# Shaping an antibody interface against PncC

The target was the nicotinamide-nucleotide amidohydrolase PncC: MTLARDVVAAAIAKGLTITTAESCTGGMVSAAITDIAGSSAMFERGFVTYSNTAKVEMVSVSEATLDAHGAVSEEVAAQMATGAANAARADVAVSITGIAGPGGSEHKPEGRVCFGVAAGGSVQTKTVEFGPIGRAQVRQRSVEAALTLIAEAIDSL

The starting binder was an antibody Fv: VH: EVKLEESGGGLVQPGGSMKLSCVASGFTFEDYWMNWVRQSPEKGLEWVAEIRNGNRKGGTHYAESVKGRFTISRDDSKSSVYLQMNNLRPEDTGIYYCTRNVVYNFSYWGQGTLVTVSA VL: DIVLTQSPASLAVSLGQRATISCRASESLETVLWNNLNWFQQKPGQPPKLLIYSADKLASGVPARFSGSGSGTDFSLNIHPMEEDDIAMYFCQQSKKRPQTFGGGTKLEIK

Modelled complex:
Amino acid sequence: MTLARDVVAAAIAKGLTITTAESCTGGMVSAAITDIAGSSAMFERGFVTYSNTAKVEMVSVSEATLDAHGAVSEEVAAQMATGAANAARADVAVSITGIAGPGGSEHKPEGRVCFGVAAGGSVQTKTVEFGPIGRAQVRQRSVEAALTLIAEAIDSL
Amino acid sequence: EVKLEESGGGLVQPGGSMKLSCVASGFTFEDYWMNWVRQSPEKGLEWVAEIRNGNRKGGTHYAESVKGRFTISRDDSKSSVYLQMNNLRPEDTGIYYCTRNVVYNFSYWGQGTLVTVSA
Amino acid sequence: DIVLTQSPASLAVSLGQRATISCRASESLETVLWNNLNWFQQKPGQPPKLLIYSADKLASGVPARFSGSGSGTDFSLNIHPMEEDDIAMYFCQQSKKRPQTFGGGTKLEIK
């Protein structure tokens, strides 16, 4: 809540726009941003790319990358962030793809979340292992990480 | 597979002008920001200019040393980026690369084109 | 602007041994999830090629004998075992703040 308010204010001050490509968080990052009055000045759209088909169609993730690395990968997170930034014509895009649980997926453990950030023409990614802390906690921690990444991206620009 | 090919370098006198071109292939050019980076023995690698993807105001940025003299532009239909250099100085001498920033685990640089500014 | 200082300026290493190159930044390159420092290799007559991104991650197609480490302001590139193909200039580059900046380079040779 406080972090989202800071993100909105900082983006407006610099005249920057923000977008999202969310999988395991299901739109929760976009919801946190839009909870802030005035957020329409910096946030026009986000993408909820819950299925592999949605990742391909909405944010231009390649089928070859999904076949080679699976949806929960830094490769896919990078493409999700790149595609979202392009589709939304945004200055900053954050992508979130991970395994909230219960249980693992794609031979990967519960609580693994891959993040991507597209900003300033560069794309960086990170895998965070939250562990088996429960579906709600994995999703909540992912929202906090994503908002922090957006804040730092705004600061770098 | 990915290729960036610069052209247009050469010898020019101080105060002169020159336009560099870079043709890209092997990736969706219109989706990416492009840069010019130059290299000289005296200053090493020095970022010169960037242009973002898309048609947005404020989509270009310049190193302080070239601001007001150089203009970066792009033509997405030709997969090309350009650098118009005016009022050239001897310190602008170097190899000019067009580049794509680090996107995840890749970065791409052209072979470079030599610009020599000398009386 | 963020200044990157590389050391040493020149290094000679015997085949099979370890080469270590340092890069120091004038301010922290760290964010919450990564460090904004990249390493490039430049062989004579060629453009720079990405080796390491985010301080410690191997770029595509780079052999495992290359590794990066460090955080904040102090970073290292390691090459072990040293091979003949590794004779080149090496540059660090920061991407945390505009303008992006480069280190002065380190020339690596066979002893």

Every structure and binding outcome described here came from computation, and none was measured. Binder residues carry HC (heavy chain) or LC (light chain) and are numbered sequentially along each chain, without an antibody numbering scheme. Residues with no prefix belong to the target.

## The site

The site centred on a target strand running through V123, Q124, T125 and K126. CDR-H3 paired with its backbone and reached a neighbouring helix at E74, E75 and A78. CDR-H1 and CDR-H2 covered T82, N86 and the loops at R89–D91 and G120–G121. On the other side, CDR-L1 lay between the strand and the helix bearing T148, L149 and E152.

Each variant was built on, and compared with, the best design at that point, called the template.

## The HC loops and the LC rim

With Y to F at HC position 32 and T to G at LC position 31, recognition of the target was predicted to improve. HC F32 rested against T82 just as the tyrosine had, suggesting that the ring was enough without its hydroxyl. LC G31 only grazed E152, where the threonine had made firmer contact. The contacts offered no clear reason for the gain, and neither edit was tested alone. Both entered the template.

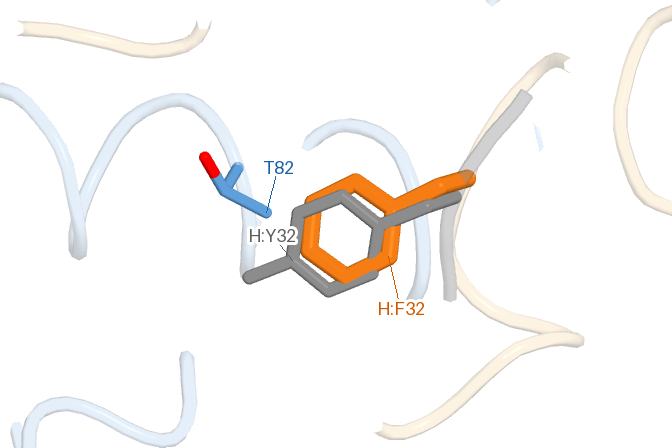
Y to F at HC position 32 beside T82, with the old side chain in gray, the new one in orange and target residues in blue. Here and below, any dashes link polar atoms that lie close in one sampled model; the description keeps to bonds found in a majority of the models.

Swapping V to L at HC position 103 gave a much weaker binder in the model. The valine had sat against V123, whereas the leucine met A119 in a repositioned complex. HC F32 moved from T82 to G121, and HC D31 let go of N86. Valine branches close to the backbone and favors an extended chain, so the longer leucine may have suited this strand pairing poorly. The template kept valine.

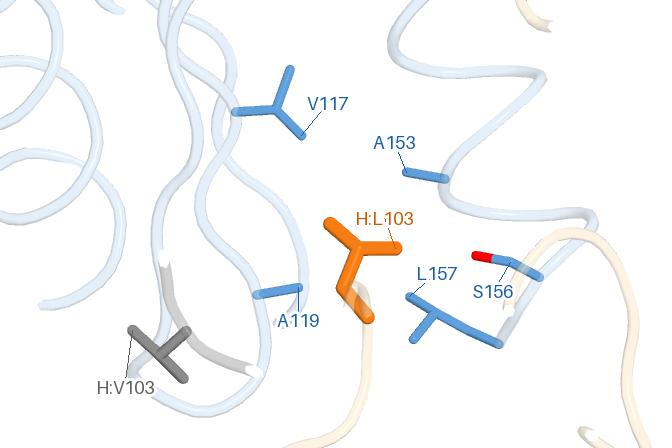
V to L at HC position 103 near A119, V117 and L157, with the old binder superimposed on the new pose.

The variant with R to G at HC position 56 and R to S at LC position 98 was predicted to bind worse. HC G56 replaced the arginine's hydrogen bond to the R89 backbone with one from its own backbone. LC S98 stayed against L157 and hydrogen-bonded to its backbone, while the backbone pairing moved from S156 to D155. The binder also settled differently, losing the HC D31 and HC F32 contacts with N86 and T82. Neither edit could be blamed separately, and both were dropped.

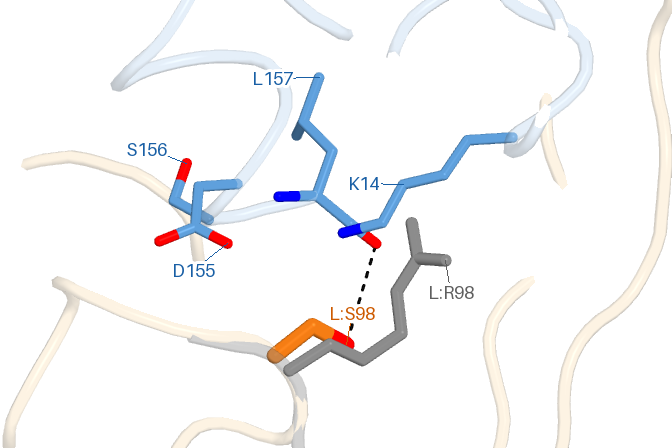
R to S at LC position 98 near D155, S156 and L157, with the old binder superimposed on the new pose.

After D to N at HC position 31 and R to G at HC position 52, computed affinity was lower than the template's. HC N31 still touched N86 but lacked the backbone hydrogen bond. HC R52 had formed a salt bridge with D91 and a hydrogen bond to the A90 backbone, and glycine offered nothing in their place. Leaving that acid without this partner was a plausible cost, though the paired edits left the cause open. The template stood.

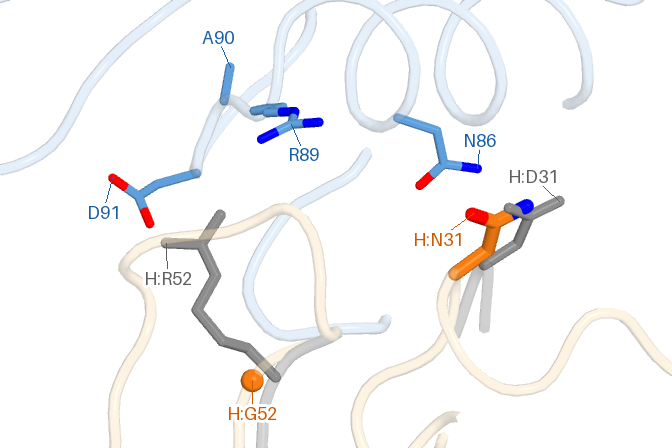
D to N at HC position 31 and R to G at HC position 52, with N86, R89, A90 and D91.

## Along the target's central strand

With L to I at LC position 33 and K to R at LC position 97, predicted recognition deteriorated sharply. LC L33 had nestled among F115, K126, V128 and L149. Isoleucine kept K126 and L149, with a backbone hydrogen bond to K126, but lost F115 and V128. LC R97 formed a salt bridge with D155, which the lysine had only brushed. Poorer filling of the largely hydrophobic patch may have outweighed that charge pair, but the edits were not separated. Neither was kept.

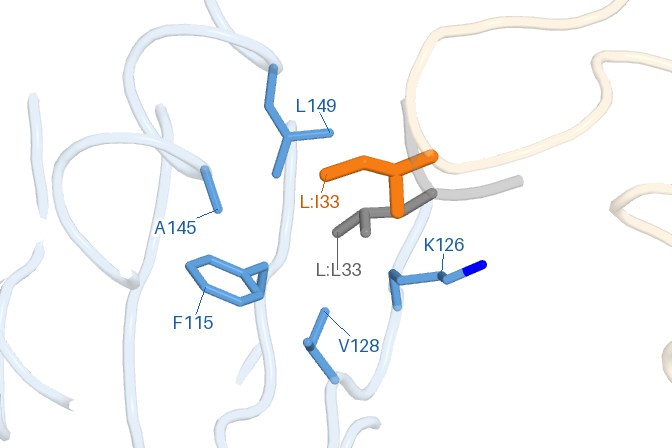
L to I at LC position 33 among F115, K126, V128 and L149.

Swapping N to A at HC position 101 left a far weaker predicted binder. The asparagine had hydrogen-bonded to the G120 backbone and lain against G121 and S122. Alanine scarcely reached the loop, and the binder slid into another orientation. A glycine-rich turn offers mostly backbone to grip, which probably explains the value of a short polar side chain here. The asparagine stayed.

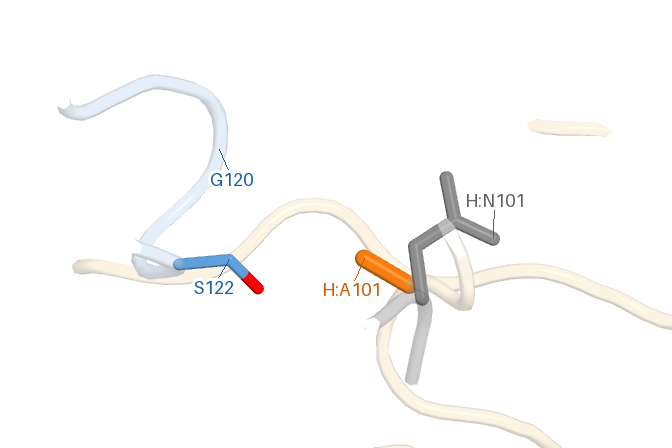
N to A at HC position 101 beside G120 and S122, with the old binder superimposed on the new pose.

The variant carrying Y to F at HC position 104 and L to Y at LC position 33 bound about as well in the model. HC Y104 had contacted E74, E75, A78 and T125, hydrogen-bonding to E75 and the V123 backbone. Phenylalanine, which lacks the hydroxyl, lay instead against A119, S122 and Q124 in a rearranged complex. LC Y33 lost F115 but added A145 and T148. New contacts may have offset the lost ones, so a change of orientation did not always carry a predicted cost. The template was unchanged.

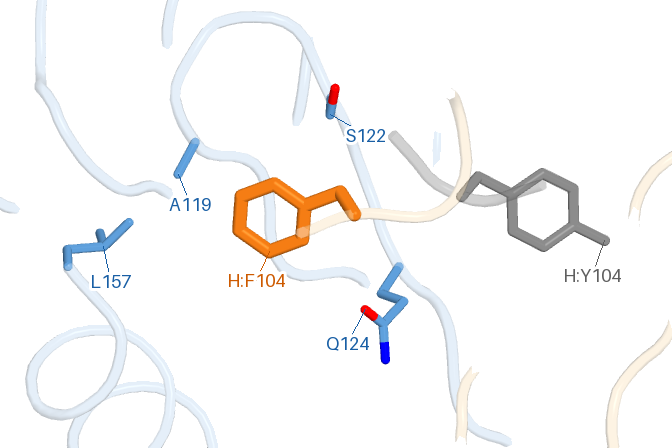
Y to F at HC position 104 near A119, S122 and Q124, with the old binder superimposed on the new pose.

Following K to I at LC position 57, affinity appeared far lower in the prediction. The lysine had formed a salt bridge with E74 and a hydrogen bond to the T125 backbone. Isoleucine's side chain can do neither, a likely reason for the drop. However, the variant could not be placed reliably on the target, so its actual contacts remained uncertain. It was set aside.

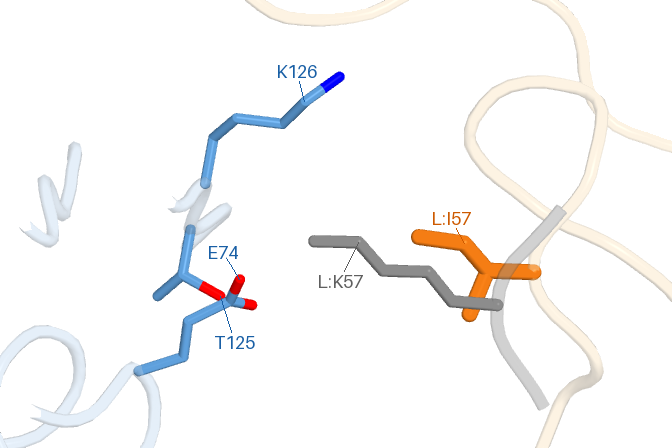
K to I at LC position 57, with E74, T125 and K126.

## The HC face, from T82 to the G120 loop

With F to L at HC position 32, recognition was predicted to deteriorate greatly. Leucine made no lasting contact where the ring had met T82, and neighbouring HC D31 lost its backbone hydrogen bond to N86. Since tyrosine and phenylalanine both reached T82, the position seemed to need an aromatic ring's length and flat face, beyond mere hydrophobicity. The template kept phenylalanine.

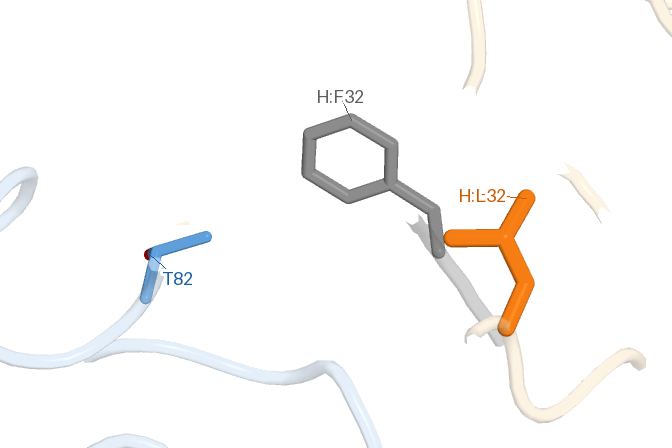
F to L at HC position 32 near T82.

Swapping in V to I at HC position 103 and Y to W at HC position 104 produced a binder predicted to roughly match the template. The binder reoriented, with HC I103 meeting L157 instead of V123. HC W104 gave up the tyrosine's contacts, spread across V117, A118, A119, S122, Q124 and A153, and hydrogen-bonded to S156. That broad ring may have compensated for the lost pairing. Isoleucine also shares valine's branching near the backbone, though it was not tested alone. Neither edit was adopted.

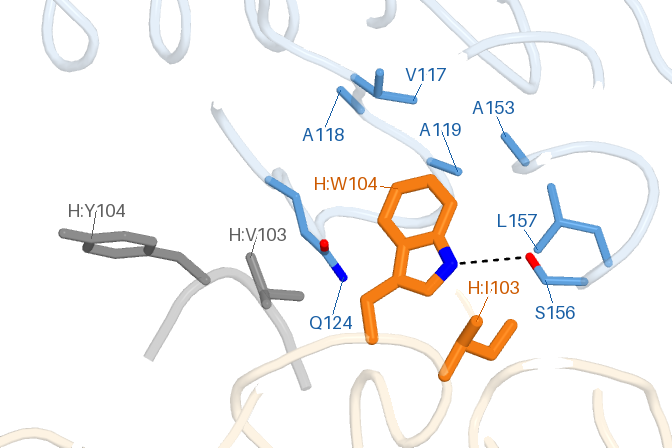
Y to W at HC position 104 and V to I at HC position 103 near V117, A119, S156 and L157, with the old binder superimposed on the new pose.

The variant with R to S at HC position 56 and S to L at LC position 95 bound much worse in the model. HC S56 hydrogen-bonded to D91 in place of the R89 backbone, while LC position 95 merely traded a faint contact with Q124 for one with S122. HC R52 also lost its bond to the A90 backbone, and HC N101 came away from G121. The arginine may have helped seat these loops, but disruption by the bulkier leucine was also possible. Both edits were discarded.

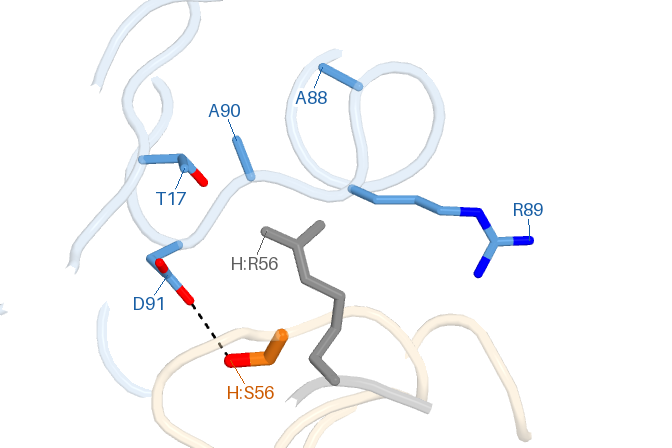
R to S at HC position 56 near R89, A90 and D91.

With E to D at HC position 30 and G to Y at HC position 54, computed affinity was higher. Neither acid at HC position 30 held a contact with the target. HC Y54 lightly touched R89, which the glycine had not engaged. Aromatic rings can lie favorably against arginine, but so faint a contact explained little, and the credit belonged to the pair. This variant became the template.

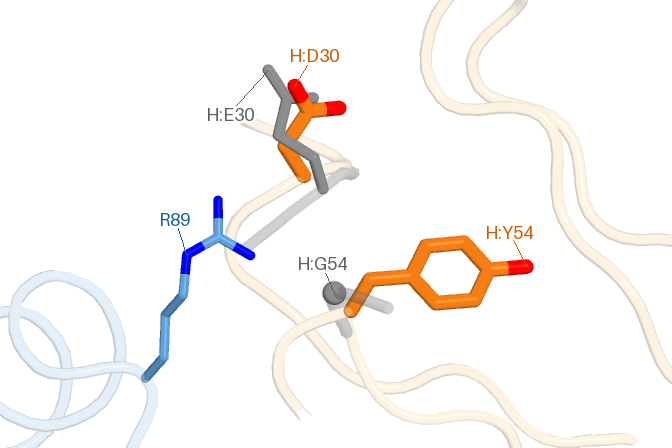
G to Y at HC position 54 and E to D at HC position 30, with R89.

With D to N at HC position 31 and V to G at HC position 103, predicted recognition fell steeply. HC N31 lost the backbone hydrogen bond to N86 and only skimmed that residue, while HC G103 hardly met V123. The binder moved, breaking the contacts of HC F32 with T82 and HC R52 with A90. Flexible glycine may have loosened the strand pairing, although the asparagine had now featured in two weaker predictions and could share the blame. Neither was retained.

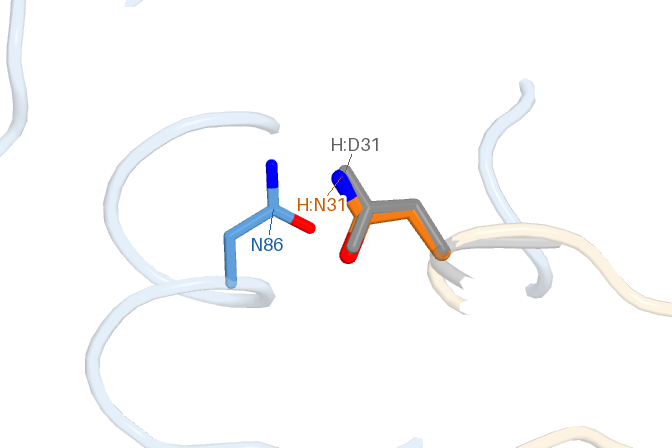
D to N at HC position 31 beside N86, with the old binder superimposed on the new pose.

Swapping in F to E at HC position 32 and Y to W at HC position 104 gave a far weaker modelled binder. HC E32 left T82 and only grazed G120 and G121. In the displaced complex, HC W104 found the same surface from V117 to S156 as before. Because tryptophan had been tolerated in another pairing, suspicion fell on replacing the HC F32 ring with an acid, though this variant could not prove it. The template stayed as it was.

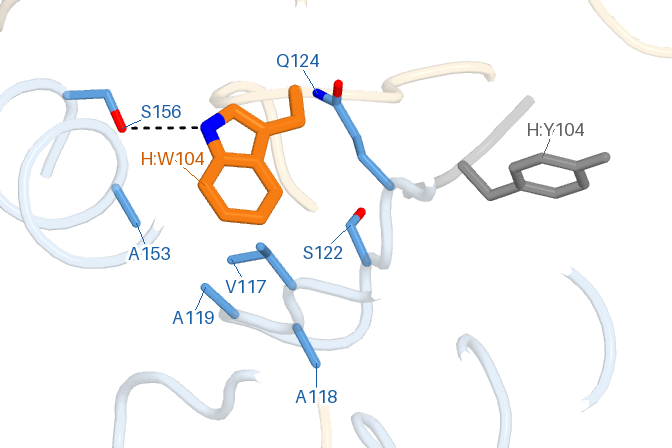
Y to W at HC position 104 near V117, A119, Q124 and S156, with the old binder superimposed on the new pose.

## CDR-L1 and the C-terminal helix

The variant with V to F at LC position 32 was predicted to bind better. Valine had rested against T148 and E152. Phenylalanine lay along A145, T148 and L149 while preserving the backbone hydrogen bond to E152. The larger ring probably covered more of the helix's nonpolar face, and as a lone edit it could take the credit. It was carried forward.

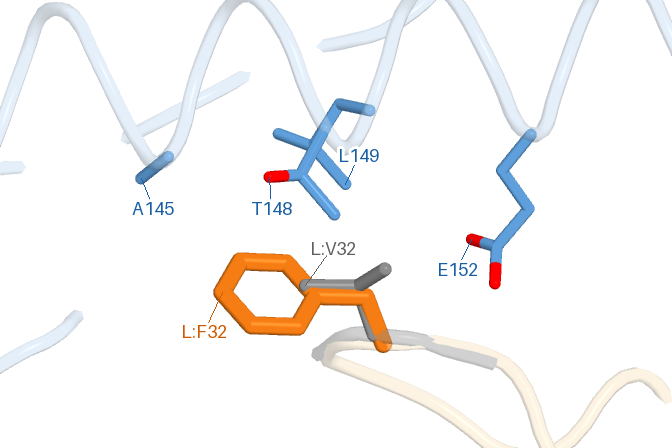
V to F at LC position 32, with A145, T148, L149 and E152.

## The whole interface

The best design overall was: VH: EVKLEESGGGLVQPGGSMKLSCVASGFTFDDFWMNWVRQSPEKGLEWVAEIRNYNRKGGTHYAESVKGRFTISRDDSKSSVYLQMNNLRPEDTGIYYCTRNVVYNFSYWGQGTLVTVSA VL: DIVLTQSPASLAVSLGQRATISCRASESLEGFLWNNLNWFQQKPGQPPKLLIYSADKLASGVPARFSGSGSGTDFSLNIHPMEEDDIAMYFCQQSKKRPQTFGGGTKLEIK

It combined E to D at position 30, Y to F at position 32 and G to Y at position 54 in the HC with T to G at position 31 and V to F at position 32 in the LC. It was predicted to bind far better than the starting Fv, with a confidently modelled interface in which HC Y54 now rested against R89.

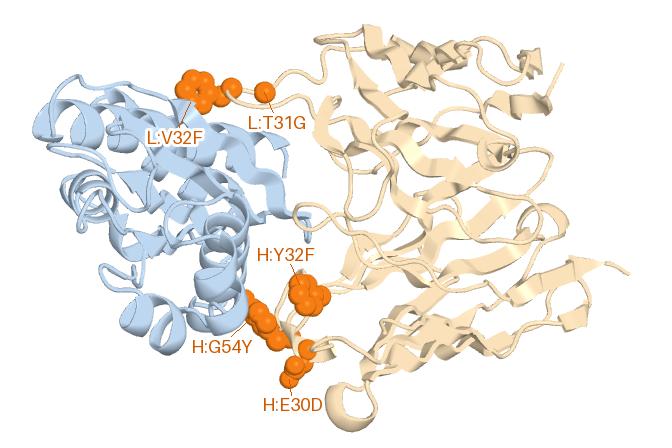
The final complex, with the target in pale blue, the binder in pale orange and side chains that differ from the start as orange spheres.

The predictions favored a polar framework flanked by well-fitted rings. Single edits supported asparagine at HC position 101 for the G120 backbone, valine at HC position 103 against V123, and lysine at LC position 57 for E74 and T125. They also supported aromatic side chains at position 32 of both chains, facing T82 from the HC and A145, T148 and L149 from the LC.

Paired edits gave softer support for keeping HC D31 at N86, HC R52 and HC R56 at the R89–D91 loop, and LC L33 in the patch around F115 and V128, and for adding HC Y54 beside R89. HC position 104 accepted other aromatics in some pairings, but only in a different orientation and without predicted gain. HC W33 and LC W34 were never varied, though both remained at the interface.

The predictions argued against stripping polar groups that grip the target's backbone or acids, replacing the HC F32 ring with a nonaromatic side chain, and treating leucine, isoleucine and valine as interchangeable.